Client: The target is a heavy-metal-associated domain-containing protein from Halarchaeum: MSYTSSRDDAAYERFELSVAGLEAAEESRVAQRVERAPGVREVRPDAAAGVVTLVAEGEVAVGDAEWILETAGYPVE

The starting nanobody, numbered sequentially, is: QVQLQESGGGLVQAGGSLRLSCAASGRTSNIKRMGWFRQAPGKEREFVAAIIINSGYTNYADSVKGRFTISRDNAKNTVYLQMNSLKPEDTAVYYCAARVKDPNGRRSNYWGQGTQVTVSS

The two are predicted to dock like this:
Amino acid sequence: MSYTSSRDDAAYERFELSVAGLEAAEESRVAQRVERAPGVREVRPDAAAGVVTLVAEGEVAVGDAEWILETAGYPVE
Amino acid sequence: QVQLQESGGGLVQAGGSLRLSCAASGRTSNIKRMGWFRQAPGKEREFVAAIIINSGYTNYADSVKGRFTISRDNAKNTVYLQMNSLKPEDTAVYYCAARVKDPNGRRSNYWGQGTQVTVSS
């Protein structure tokens, strides 16, 4: 195994964030901003459900994603 | 209450360096993260860098990784952003931010007033 992407993938976990005030028209913009958080691989906003799902390296990366959401006007519950 | 005061902004040529400082005062014991966001004209405020106060762990936006370094002086409740290899695209107002978590788990964010960084080509 000359590359270790499978081990890096095993370090990633799925997190669901309850997010107030997310509207469907804003989903793409929100995803683009949160994807720039370090350690965040995937972002799937779902305004109808009031959640943002992340694939991230762990609680530190999730904390930065939460901070980005809050500063964009989307409180995380 | 937490008050944040930025300093160190200015005009610099592309390729140059600047160091921003952010001094925190007030009830600083509950600060869990400090960091920097920036806002260019006509754009939304974006994450730049963060430091976790207890662990010292740092994170950076991809656009600044390798060029910017966040650091902290624990004795002074001050964080710094060393910005090297500056590009015109780094032009923005830079805001210091602190994330506070109270004993009940409620999260609050505090902001400085911002310091202008202008990078000329």

Consultant: Every structure and binding outcome here is a computed prediction, with nothing measured experimentally.

Client: What does M34L do in the first trial?

Consultant: The calculation has no real preference, so the start remains the working design. Methionine and leucine at this CDR1 position both just graze the target's Trp67.

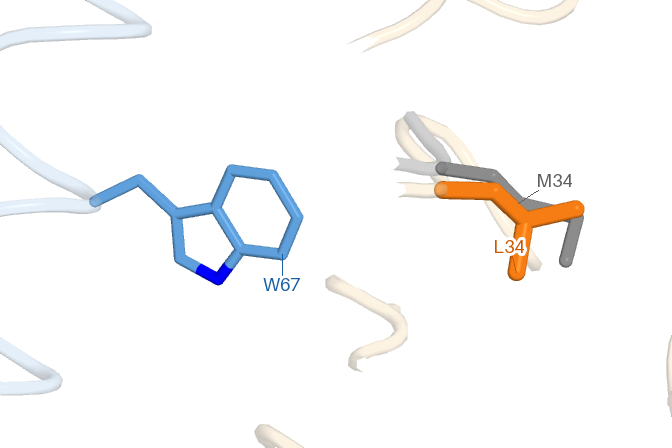
M34L near the target's Trp67, with the old side chain gray, the new one orange and target residues blue. Only one of the repeated predictions is pictured each time, with dashes for its possible hydrogen bonds; some don't hold up in repeat predictions, and the text doesn't count them.

Client: What about R107V, in CDR3?

Consultant: Binding is about as likely, by the model, and the edit is not kept. Arg107 forms salt bridges with the target's Glu66 and Glu70 and a hydrogen bond to its Val76 backbone, whereas valine only brushes Glu70. Those polar contacts seem dispensable, perhaps because the binder's Arg99 pairs with the same glutamates.

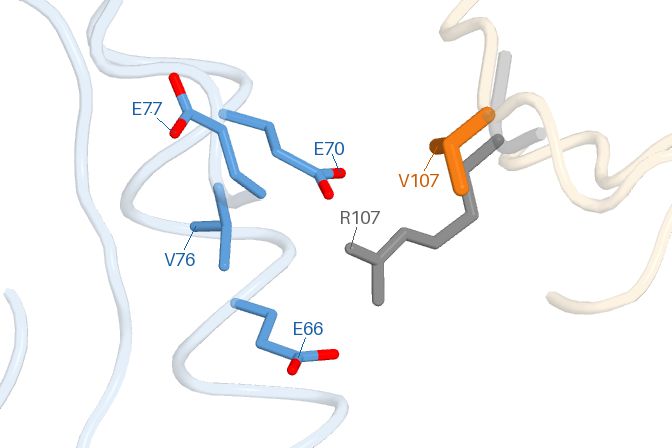
R107V with the target's Glu66, Glu70, Val76 and Glu77.

Client: And G35R, in CDR1?

Consultant: The calculation disfavors it, so it is dropped. Gly35 lightly touches the target's Trp67, and with arginine there the model cannot place the binder reliably. A long, charged side chain may not fit beside that ring.

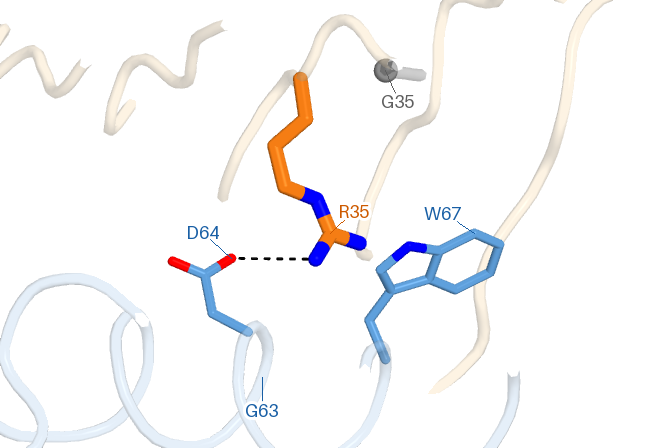
G35R with the target's Gly63, Asp64 and Trp67.

Client: How does R33Q + M34Y + N109Y fare?

Consultant: It is less likely to bind, by the model, and is set aside. In the working design, the binder's Arg33 rests against the target's Gly63 and Trp67 and pairs with Asp64. Met34 grazes Trp67, and Asn109 in CDR3 hydrogen-bonds to Trp67 and Glu70. The variant has no dependable pose, and the lost charge cannot be separated from the added bulk.

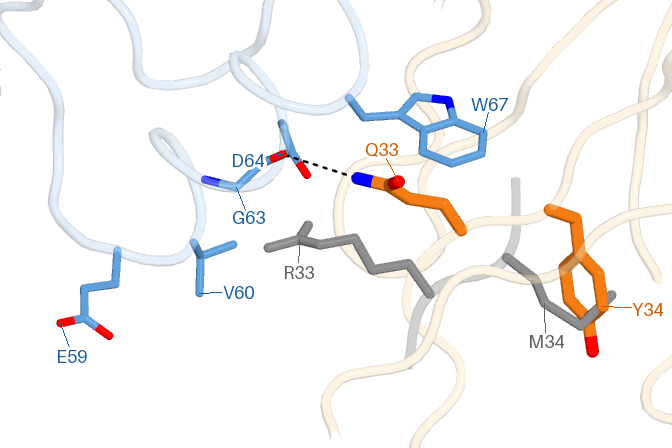
R33Q + M34Y with the target's Val60, Gly63, Asp64 and Trp67.

Client: What happens with G35S?

Consultant: This is disfavored by the calculation, and glycine stays. Its light contact with the target's Trp67 gives way to an uncertain binding geometry. Since both serine and arginine do worse, I infer that the position needs glycine's tiny size or backbone freedom.

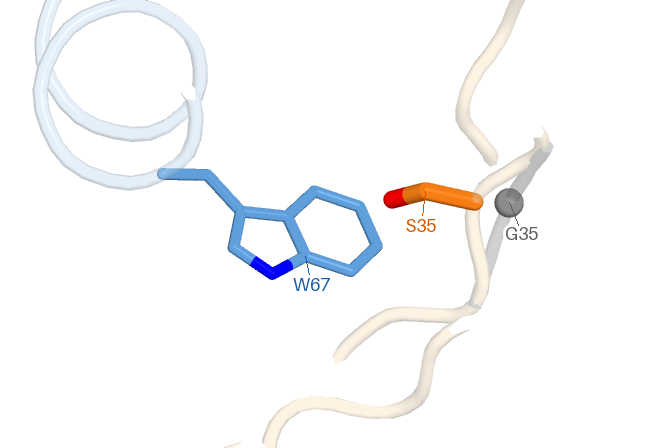
G35S laid onto the earlier design's pose, beside the target's Trp67.

Client: And R33S + Y57L?

Consultant: By the model, the pair makes binding less likely, so neither is kept. Serine cannot reproduce the binder's Arg33 salt bridge to the target's Asp64, and leucine replaces a CDR2 tyrosine lying against the target's Val60. No clear pose emerges, and either edit could be responsible.

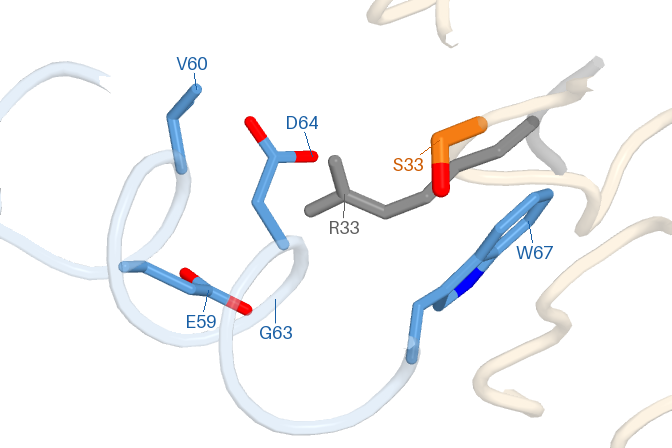
R33S with the target's Val60, Gly63, Asp64 and Trp67.

Client: What does N109T do?

Consultant: The calculation favors it, and it enters the working design. Asn109 hydrogen-bonds to the target's Trp67 and Glu70. Threonine gives up Glu70 but keeps the bond to Trp67 and also packs against it. Having both a hydroxyl and a methyl group probably suits a tryptophan, which offers a polar NH and a broad nonpolar face. The gain comes even though the binder's Glu44 stops packing on the target's Arg29, and Arg107 loses its bond to the target's Val76.

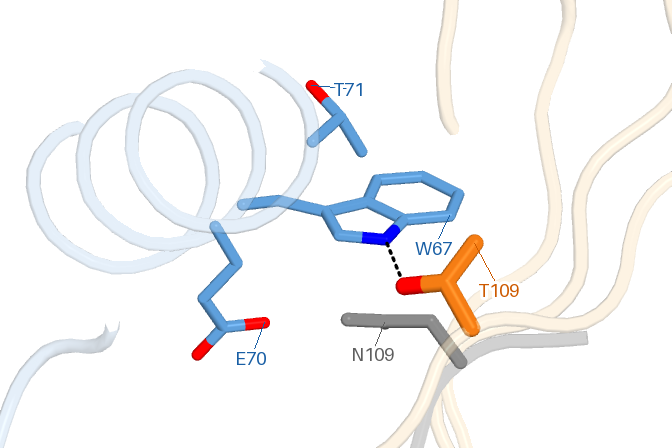
N109T with the target's Trp67, Glu70 and Thr71.

Client: How about A98Y, also in CDR3?

Consultant: That variant is less likely to bind, by the model, and alanine stays. Both residues make only glancing contact with the target's Trp67, so the contacts do not explain the drop.

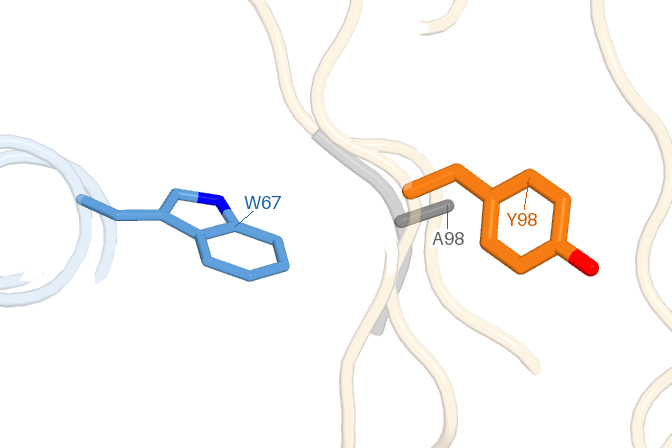
A98Y near the target's Trp67.

Client: What comes of R33L + R99T?

Consultant: The calculation strongly disfavors it, so the working design stands. The binder's Arg33 pairs with the target's Asp64, Arg99 in CDR3 pairs with Glu66 and Glu70, and both lie against Trp67. Without them the model finds no convincing pose. Arginine's long stem and charged tip seem suited to a ring surrounded by acids, though the trial does not show which loss matters more.

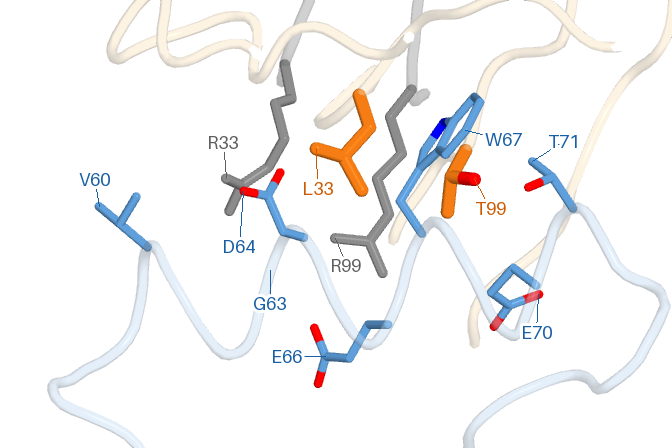
R33L + R99T with the target's Asp64, Glu66, Trp67 and Glu70.

Client: And I52V + N54S + Y57I, all in CDR2?

Consultant: Binding becomes more likely, by the model, and all three carry forward. Tyr57 has by now lost steady contact with the target, while isoleucine there packs on the target's Val60. Val52 touches Val60 more lightly than Ile52, and neither residue at 54 makes lasting contact. A branched nonpolar side chain is a plausible partner for valine, but no edit is isolated.

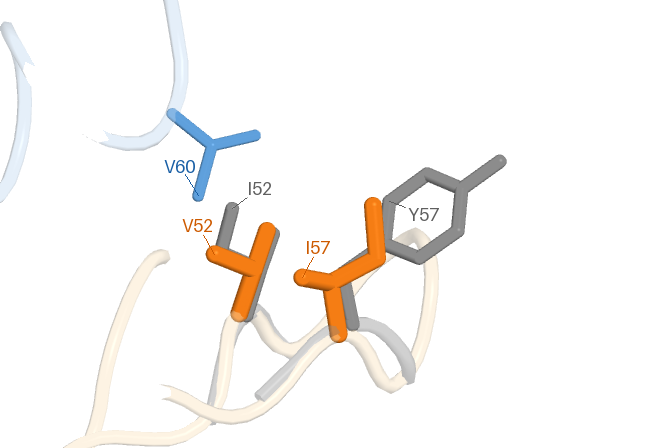
Y57I + I52V with the target's Val60.

Client: What about N59D + A97V + R99Q?

Consultant: This set is far less likely to bind, by the model, and is discarded. Asn59 in CDR2 packs on the target's Pro38 and hydrogen-bonds to Asp64, which aspartate might repel. Ala97 in CDR3 sits against the target's Trp67, which valine might crowd. Glutamine lacks the charge behind Arg99's salt bridges to Glu66 and Glu70. With the pose unresolved, these remain possibilities.

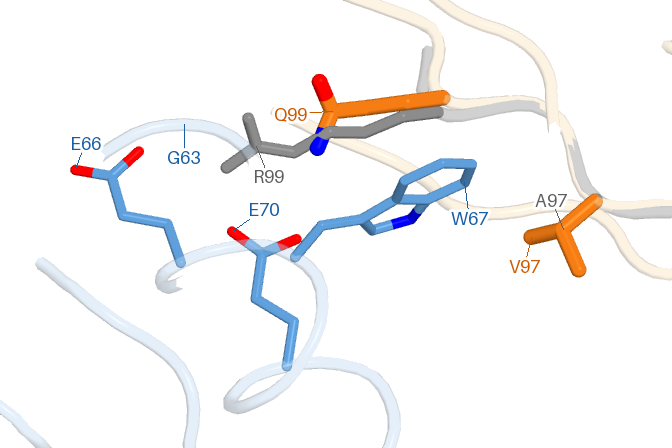
R99Q + A97V laid onto the earlier design's pose, with the target's Glu66, Trp67 and Glu70.

Client: How does M34L + R107F do?

Consultant: The pair is favored by the calculation and joins the working design. Leu34 grazes the target's Trp67, as methionine does. Phe107 merely brushes the target's Glu70, giving up arginine's salt bridges and its Val76 backbone bond, which is present again in the preceding design. M34L alone is neutral on the starting design, which hints at phenylalanine, but the background differs and the contacts do not account for the gain.

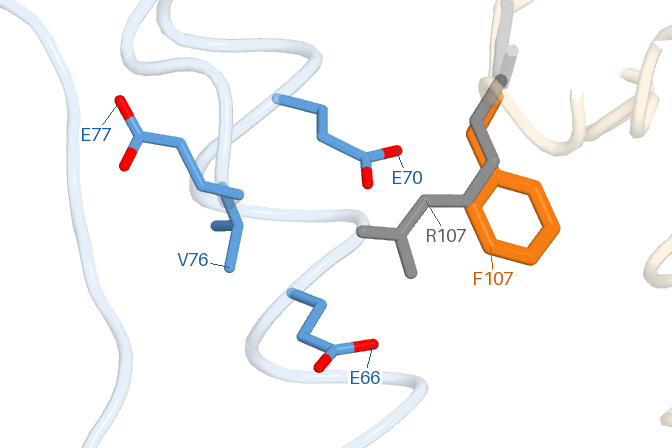
R107F with the target's Glu66, Glu70, Val76 and Glu77.

Client: And I57T + N59I + A97D?

Consultant: It is heavily disfavored by the calculation, and none of it is kept. Threonine offers the target's Val60 less nonpolar surface than Ile57 does, isoleucine cannot make Asn59's hydrogen bond to Asp64, and aspartate puts a charge where Ala97 meets Trp67. Any of these could contribute, but there is no trustworthy pose to inspect.

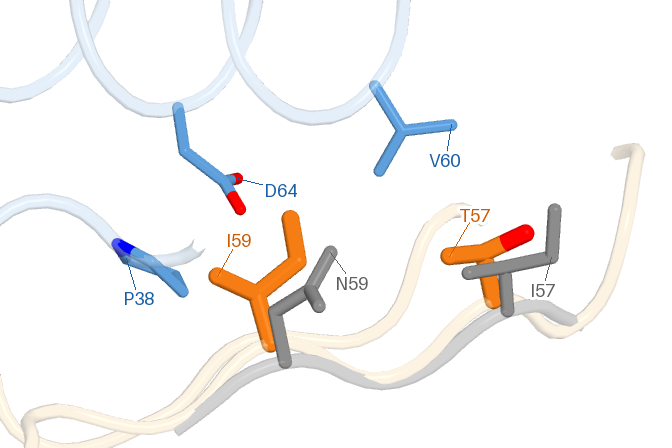
N59I + I57T laid onto the earlier design's pose, with the target's Pro38, Val60 and Asp64.

Client: What does K32D do, in CDR1?

Consultant: By the model, it makes binding more likely, so it becomes part of the working design. Neither lysine nor aspartate holds a steady contact with the target. An effect on the loop's shape is conceivable, but the contacts give no explanation.

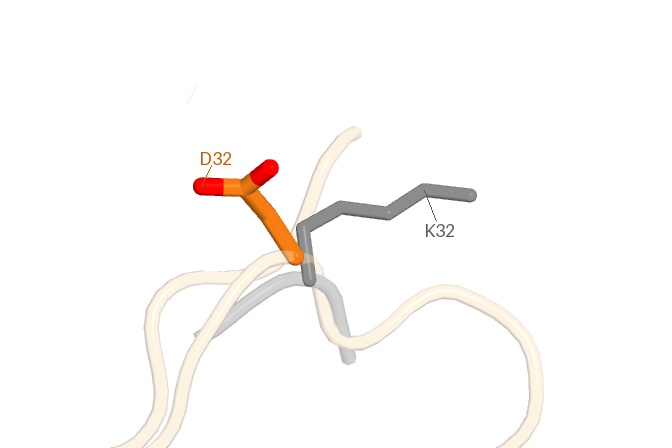
Close-up of K32D, with no target residue near enough to draw.

Client: And K101R, in CDR3?

Consultant: The calculation is essentially indifferent, and lysine stays. The charge is conserved, and neither side chain steadily touches the target. The binder's Glu44 loses its packing on the target's Arg29, at no evident cost.

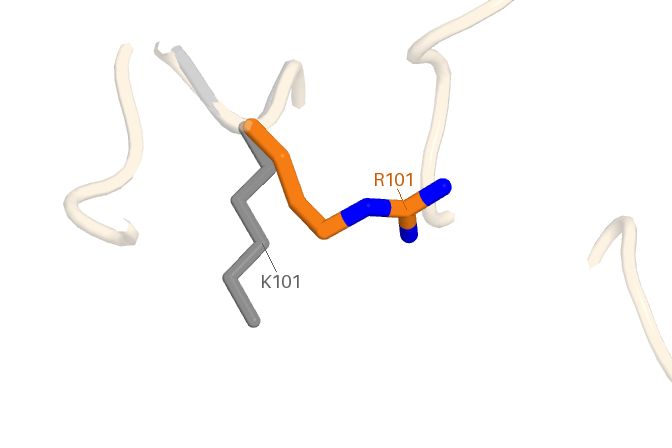
Close-up of K101R, with no target residue near enough to draw.

Client: What about I53V + K101R + S108H?

Consultant: The modelled likelihood of binding hardly moves, so these are left out. Position 53 in CDR2 and positions 101 and 108 in CDR3 have no lasting target contact before or after. Again the binder's Glu44 stops packing on the target's Arg29.

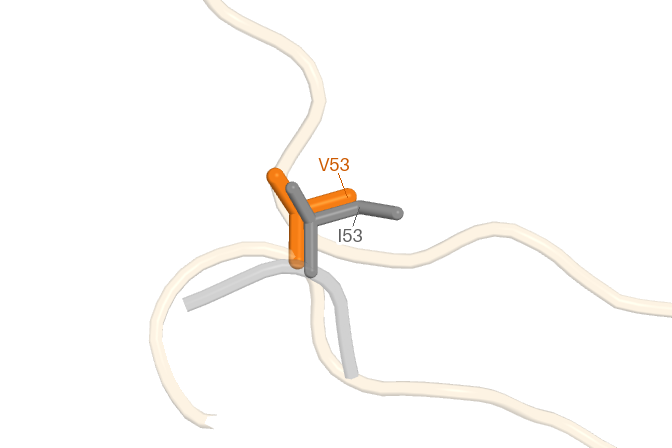
Close-up of I53V, with no target residue near enough to draw.

Client: How does N104G fare?

Consultant: It is neither favored nor disfavored by the calculation, and asparagine remains. This CDR3 position does not engage the target steadily with either residue.

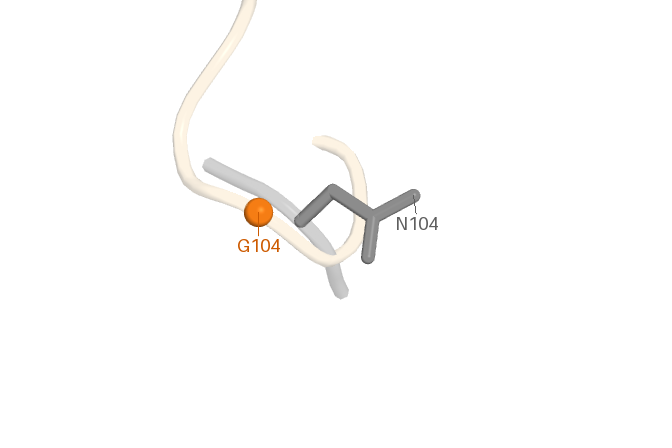
Close-up of N104G, with no target residue near enough to draw.

Client: Which design is best overall?

Consultant: The working design, carrying K32D + M34L + I52V + N54S + Y57I + R107F + N109T. By the model, it is far more likely to bind than the start, and its interface is predicted with confidence. Its sequence is: QVQLQESGGGLVQAGGSLRLSCAASGRTSNIDRLGWFRQAPGKEREFVAAIVISSGITNYADSVKGRFTISRDNAKNTVYLQMNSLKPEDTAVYYCAARVKDPNGRFSTYWGQGTQVTVSS

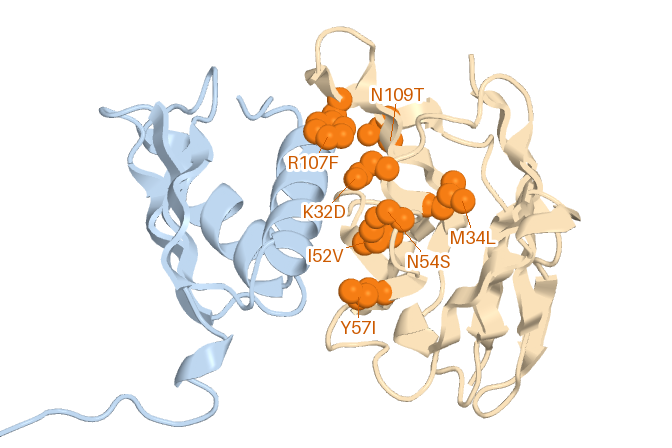
The final complex, with the target pale blue, the binder pale orange and side chains that differ from the start as orange spheres.

Client: So what does this target want from a binder?

Consultant: The predictions favor a close fit around the target's Trp67, on a largely helical surface. The binder surrounds it with aromatic Phe37, small Ala50 and Ala97, and Thr109, which both packs and hydrogen-bonds. The binder's Arg33 and Arg99 also lie against the ring while pairing with the target's Asp64, Glu66 and Glu70. Polar Asn59 supplies a hydrogen bond to Asp64, and nonpolar Val52 and Ile57 cover the target's Val60.

The framework contributes too, although no trial probes it. The binder's Phe47 packs on the target's Pro38, Asp64 and Ile68, while Phe37 and Trp111 meet Thr71. The binder's Glu44 pairs with the target's Arg29 and Arg33, and Glu46 with its Arg36.

On the binder, the predictions argue against replacing Gly35 or putting tyrosine at 98. They also favor keeping Arg33, Asn59, Ala97 and Arg99, though those are only ever changed alongside other edits. Position 107 needs no salt bridge, and the calculation prefers threonine to asparagine at 109 and aspartate to lysine at 32.